# Mutating a helical minibinder against a DUF1795 protein

The target, a DUF1795 domain-containing protein from Pirellulaceae: MPATFDEFGLRFLYPDNWTSVVDEEEAGNSATLQLPSGGFCSIVRDQSQNLDEQLVDEIRDAIIAEYNEVESEILPIDQFFDNGLAVDLKFYYLDLLVMLRTIVTRIAGQRFVIQIQSESRDFDANEMVFAAILKQLRECDPSDE

The starting 70-residue minibinder: MSLRELLRRIYRLLSKNHRHLKKMYLARGARRLGVDEFDPNDPEYQAFMREARAKLAAFDEKERELEEEE

Co-folded model of the target and the binder:
């Protein structure tokens, strides 16, 4: 049976063997789903006045400063949502090849930073589950009807 | 919201990302060895944990510096 996420006015189903945790450092604005393989899917409600591009650029720059051989790819946002920005970062952590997908989008008038991170092969194995979660999130915006 | 607050939030996000990288490394190590638990005496495990602690300390320090400037 799938589990239900219901936070920030967002509702979606996800695999029941994933673990939902509250991010105490960002209480009320951040929630994380943990995959059994150690990856995660997080949703952060962002109330800053910064541009979407500034958020994405600062995240990318911070990853590049900390990790080696970072590759960056901007994705067409219309694969996921009607608005915002999507960037994939691929980098090494020790000998792990890591994929980090970052999406900044507005849903029902609120801005969210959605991050999906996992080892690259595990990312491929879960790609349909990630896509299903993003589709459900897109459907939380009543103005898209 | 100031640029300083934005940077603090970004470093907190990166600290979270780093904690999960540790979980991924341990999960892969256990799978590679065909065991349920990673051996805490394994030199690879010990090196990973030392590096992970160092990276987390850097993110925590940067976040602390940003808070103190307010």
């Amino acid at each position: 049976m799938p589990a239900t996420f219901d936070e920030f006015g967002l509702r979606f189903l996800y695999p029941d063997n994933w673990t939902s945790v509250v991010d105490e450092e960002e209480a009320g604005n951040s929630a994380t789903l943990q995959l059994p393989s150690g990856g995660f899917c997080s949703i952060v409600r962002d109330q800053s006045q910064n541009l979407d591009e500034q958020l994405v650029d600062e995240i990318r720059d911070a990853i590049i400063a900390e990790y080696n051989e970072v590759e960056s790819e901007i994705l067409p946002i219309d694969q996921f949502f009607d608005n915002g920005l999507a960037v994939d970062l691929k980098f090494y952590y020790l000998d792990l090849l890591v994929m980090l997908r970052t999406i900044v989008t507005r849903i029902a008038g609120q801005r969210f930073v959605i991050q999906i991170q996992s080892e690259s092969r595990d990312f491929d194995a879960n790609e349909m589950v990630f896509a299903a979660i993003l589709k459900q999130l897109r459907e939380c915006d009543p103005s898209d009807e | 919201m100031s640029l300083r607050e934005l940077l603090r939030r970004i470093y907190r996000l990166l600290s979270k990302n780093h904690r999960h990288l540790k979980k991924m490394y341990l999960a892969r190590g256990a799978r590679r060895l065909g065991v349920d638990e990673f051996d805490p005496n394994d030199p690879e495990y010990q090196a990973f944990m030392r590096e992970a602690r160092a990276k987390l300390a850097a993110f925590d320090e940067k976040e602390r510096e940003l808070e103190e400037e307010e």

The binder's first helix runs past the target's acidic Asp23, Glu25, Glu26 and Asp46, along a helix bearing Glu58, Ile59 and Glu66, and onto a hydrophobic patch around Phe40, Tyr93 and Leu96. All structures and outcomes here come from computation, not experiment.

Each mutant is made from the template, the best binder so far.

## Arg9 to His

How does the binder fare with histidine at position 9?

Result: It comes out behind in the prediction. Arg9 forms salt bridges with the target's Glu26 and Asp46. The mutant cannot be placed reliably, but a shorter, mostly neutral histidine probably suits these acids poorly.

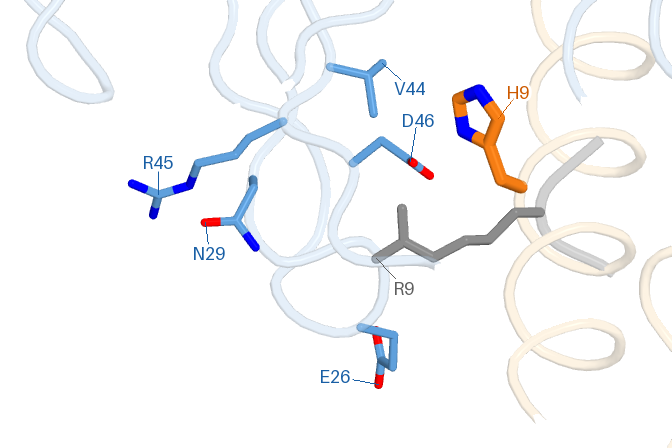
Arg9 (gray) to His (orange), with target residues including Glu26 and Asp46 in blue. Here and below, any dashes link polar atoms that lie close in one sampled model; some don't hold up in repeat predictions, and the text doesn't count them.

## Arg12 to Asn, His18 to Leu

What follows from changing these two first-helix residues?

Result: Predicted binding is worse. In the template, Arg12 pairs with target Glu26 and His18 hydrogen-bonds to target Tyr93. Losing either could matter, although the new arrangement is uncertain.

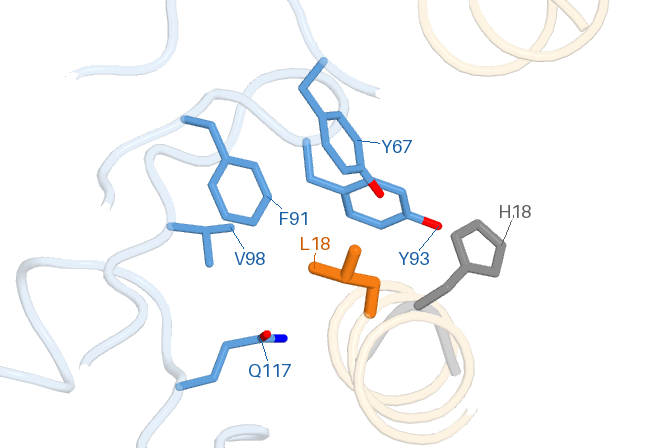
His18 to Leu, near target Tyr67 and Tyr93.

## Lys16 to Met

What does an uncharged chain of similar length do here?

Result: The mutant is predicted to bind worse. Lys16 forms a salt bridge with target Asp23 and hydrogen bonds with target Ser30 and Thr32. No dependable structure emerges, but methionine lacks the amino group behind those interactions.

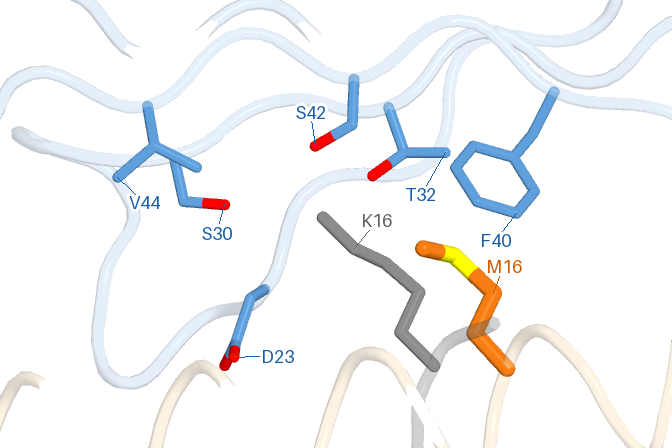
Lys16 to Met, with target Asp23, Ser30 and Thr32.

## Met1 to Tyr, Arg12 to Val

How do a terminal tyrosine and a helical valine fare together?

Result: They come out far behind in the prediction. Met1 rests on target Ser48, while Arg12 meets target Glu25 and Glu26. Valine removes a charge and favors helices less, but the mutant's position is unresolved and neither mutation is isolated.

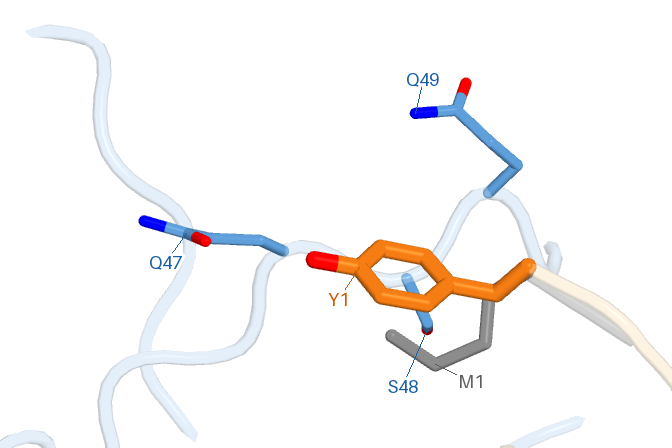
Met1 to Tyr, beside target Ser48.

## Ile10 to Leu

What happens when the side-chain branch moves?

Result: Predicted binding is much worse. Ile10 lies against Glu58 and Ile59 on the target's helix. Because leucine is equally large, shape may be what matters, though no reliable model shows how.

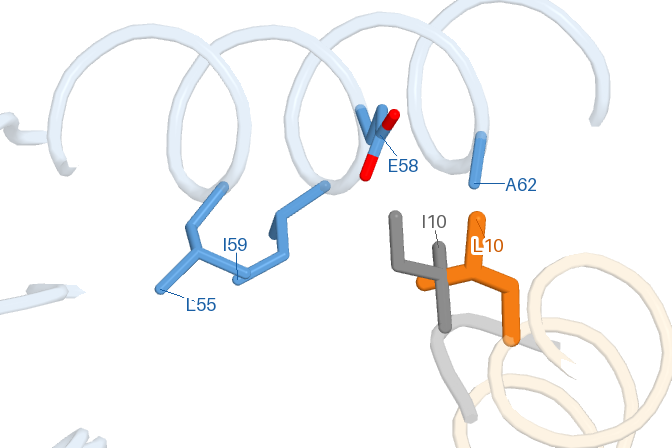
Ile10 to Leu, facing target Glu58 and Ile59.

## Lys16 to Gly

What if this side chain is removed?

Result: The mutant falls far behind in the prediction, with its placement uncertain. Glycine cannot reach target Asp23, Ser30 or Thr32 as lysine does. It may also loosen the helix, which would explain a larger setback than with methionine.

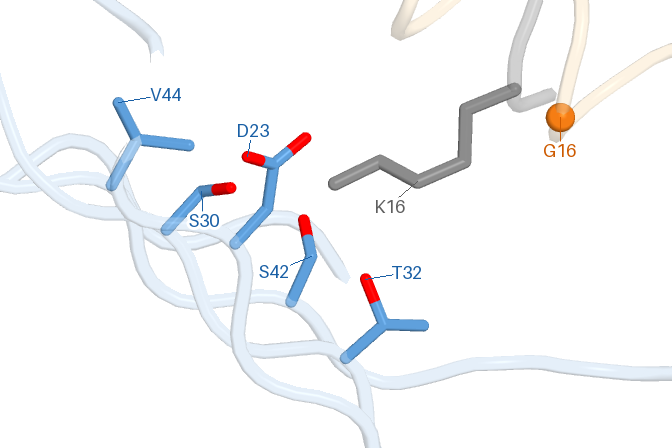
Lys16 to Gly, near target Asp23, Ser30 and Thr32.

## Leu6 to Pro

What does proline do early in the first helix?

Result: This design is predicted to bind worse. Leu6 touches the target's Asn50 and Leu55. Proline's contacts are unclear, but it lacks a backbone amide hydrogen and may distort this turn.

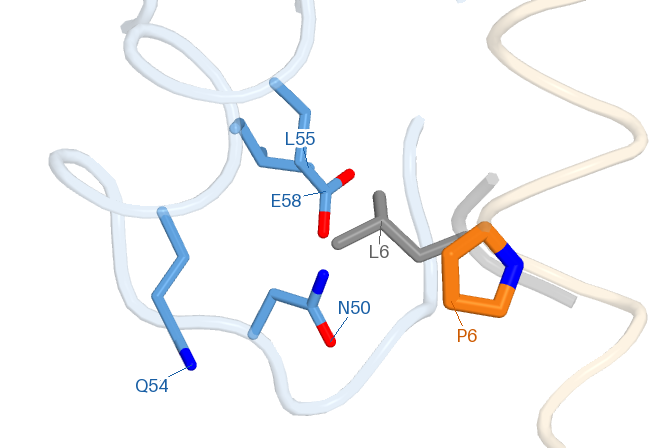
Leu6 to Pro, with target Asn50 and Leu55.

## Leu13 to Met

How does an unbranched chain fare at position 13?

Result: It comes out ahead in the prediction, and this mutant becomes the template. Leu13 only grazes target Val44 and Gln115, whereas methionine settles against target Ile59 and Gln115. Its reach and flexibility seem to outweigh losses elsewhere, including binder Lys55's hydrogen bond to the backbone of target Glu66.

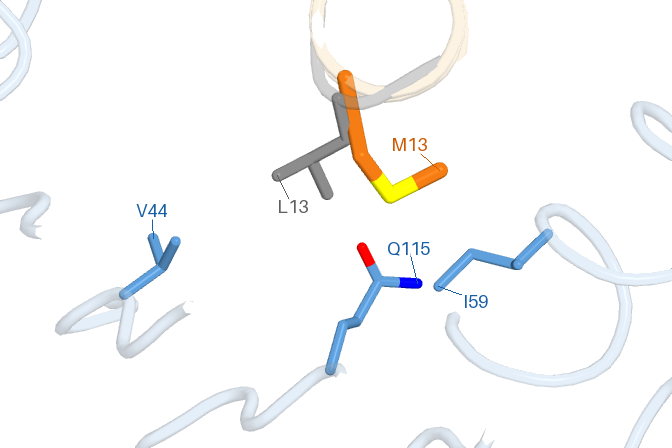
Leu13 to Met, among target Val44, Ile59 and Gln115.

## His18 to Leu, Arg28 to Trp

What comes of making both positions more hydrophobic?

Result: The pair is predicted to bind worse. Leu18 still touches target Tyr93 but cannot hydrogen-bond to it, and binder Phe48 loses contact with that ring. Trp28 keeps target Leu96 and adds Glu119 and Arg121, charged neighbors that may suit it poorly. Either mutation could be responsible.

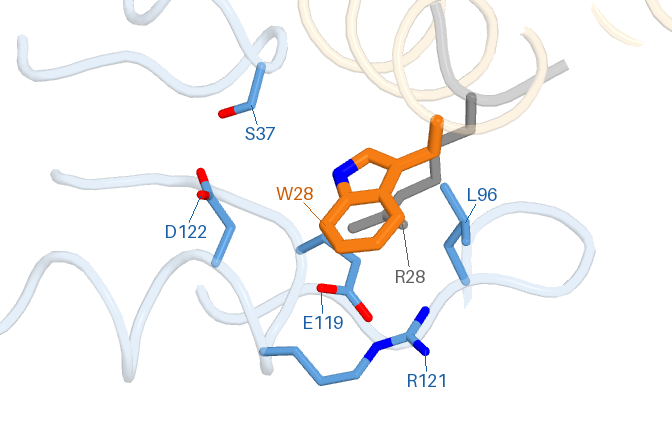
Arg28 to Trp, with target Leu96, Glu119 and Arg121.

## Ala27 to Ile

What does extra bulk do late in the first helix?

Result: Predicted binding is much better, and Ile27 joins the template. Alanine has no consistent target contact, while isoleucine reaches Ser37 in a target loop, plausibly extending the buried surface. Elsewhere, binder Tyr11 and His18 gain hydrogen bonds to target Glu66 and Tyr67, respectively.

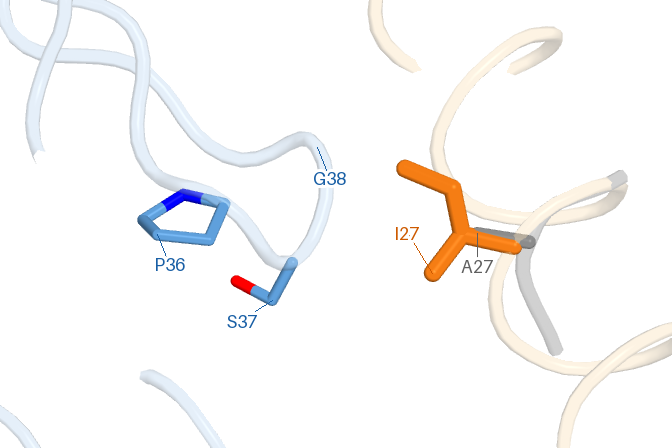
Ala27 to Ile, beside target Pro36, Ser37 and Gly38.

## Tyr25 to Phe

What is the effect of deleting this hydroxyl?

Result: The mutant lands far behind in the prediction. Both rings lie on target Leu94 and Leu96. Binder His18 loses its hydrogen bond to target Tyr93, but the contacts do not readily explain so large a drop.

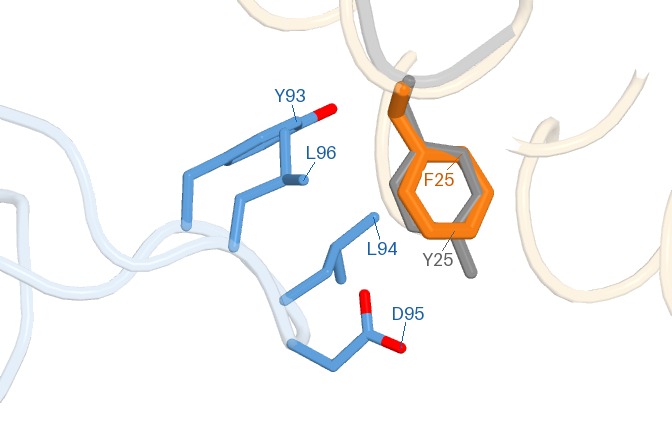
Tyr25 to Phe, against target Leu94 and Leu96.

## Leu6 to Phe, Phe59 to Arg

How does this mutation in each helix play out?

Result: Together they are predicted to bind much worse. Position 6 trades target Gln54 for Asn50 and Leu55. Phe59 covers target Glu66 and Tyr67, whereas arginine only brushes the surface, forming no salt bridge. Binder Tyr11 also loses its bond to target Glu66. This mutant alone cannot separate the two effects.

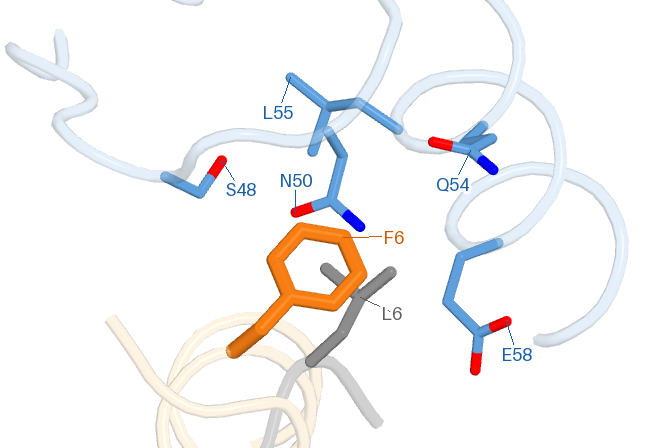
Leu6 to Phe, near target Asn50, Leu55 and Glu58.

## Lys16 to Glu, Ile27 to Met

What happens when a charge reversal accompanies a longer hydrophobic chain?

Result: The prediction puts this mutant far behind. Glu16 loses lysine's links to target Asp23 and Ser30, while Met27 keeps target Ser37 and adds Gly38. Repulsion from Asp23 is plausible, and the other Lys16 mutants also suggest a need for positive charge, but Met27 may contribute.

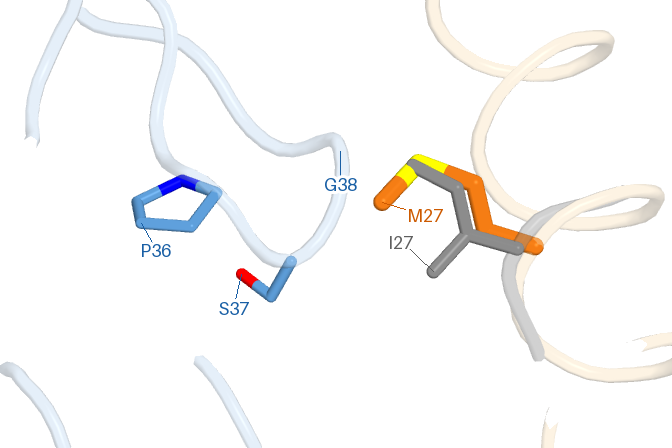
Ile27 to Met, beside target Ser37 and Gly38.

## Leu21 to Tyr

How does an aromatic ring fare at position 21?

Result: Binding is predicted to be far worse. Leucine nestles among target Tyr67, Phe91, Tyr93, Val98 and Gln117. Tyrosine keeps these, adds target Phe40 and hydrogen-bonds to Gln117. However, binder Leu3, Met13 and Lys16 lose contacts, suggesting that the larger ring shifts the helix.

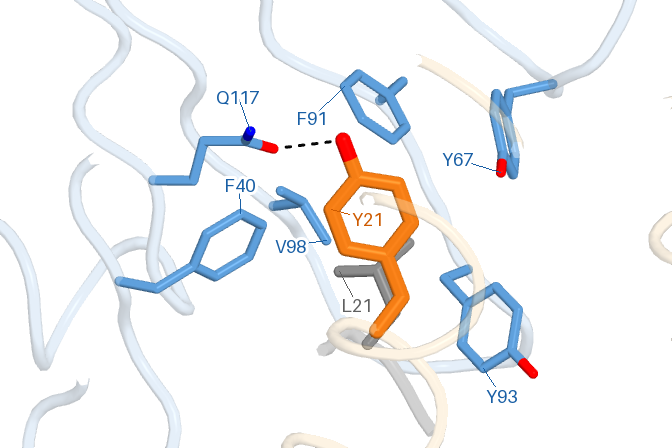
Leu21 to Tyr, among target Phe40, Tyr67, Tyr93 and Gln117.

## Leu6 to Phe

What does this mutation do alone?

Result: It comes out far behind in the prediction. Leucine touches target Gln54 and Glu58, while phenylalanine touches Leu55 and Glu58. Binder Leu3 and Ile10 lose their packing against that target helix, so the ring may wedge the helices apart. This could account for the earlier double mutant too.

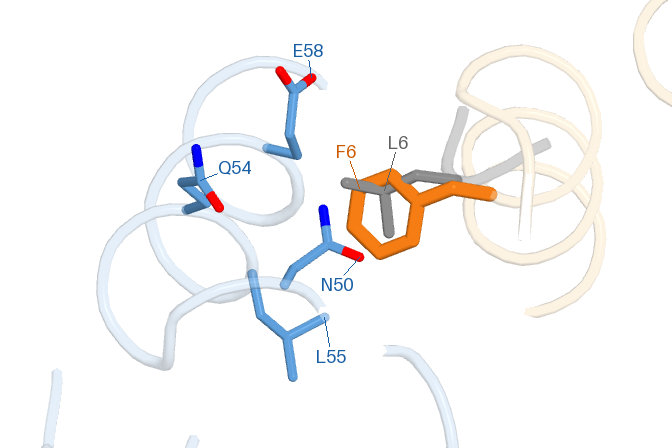
Leu6 to Phe, facing target Gln54, Leu55 and Glu58.

## Leu3 to Arg, Lys22 to Val

What follows from adding one positive charge and removing another?

Result: The mutant is predicted to bind better, and both mutations are kept. Arg3 preserves leucine's packing against target Glu58 and adds a salt bridge to it. Lys22 has no stable target contact, and Val22 only skims target Tyr93, which loses its hydrogen bond to binder His18. The salt bridge may help, but neither mutation is tested alone.

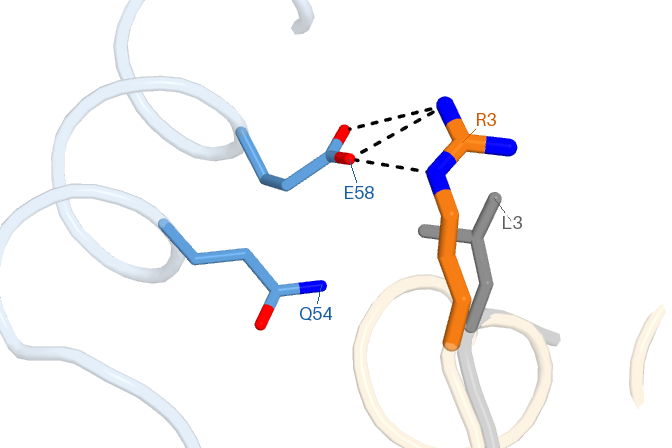
Leu3 to Arg, with target Gln54 and Glu58.

## The final design

The best design overall: MSRRELLRRIYRMLSKNHRHLVKMYLIRGARRLGVDEFDPNDPEYQAFMREARAKLAAFDEKERELEEEE

It carries Leu3 to Arg, Leu13 to Met, Lys22 to Val and Ala27 to Ile. Its interface is modelled with confidence, and it is predicted to bind far better than the start.

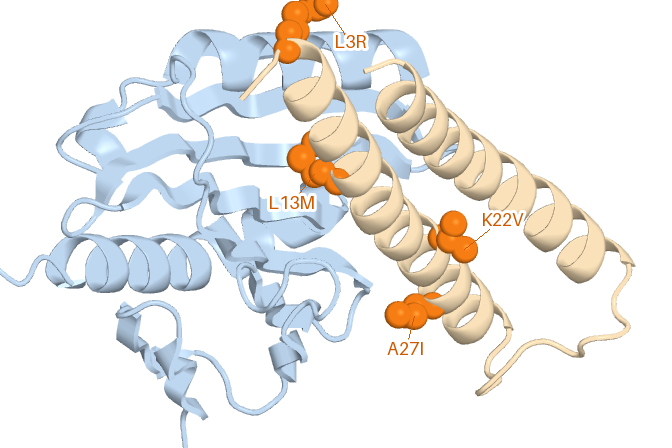
The final complex, with the target pale blue, the binder pale orange and the mutated side chains as orange spheres.

## What this target wants

The predictions favor a helix that presents positive charges to the target's acids. In the final model, binder Arg3, Arg9, Arg12, Lys16 and Arg28 pair with target Glu58, Asp46, Glu25, Asp23 and Asp95, respectively. Single mutations support Arg9 and Lys16 most directly.

Between these charges, the predictions favor particular hydrophobic shapes on the binder: Leu6 and Ile10 against the target's helix, flexible Met13 reaching target Ile59, Leu21 in the aromatic pocket and Ile27 on target Ser37. They also prefer tyrosine to phenylalanine at binder position 25 and, less certainly, a hydrogen-bonding histidine at 18.

They argue against proline at binder position 6, glycine or an acid at 16, and aromatic rings at 6 or 21, where added bulk appears to cost contacts elsewhere along the helix.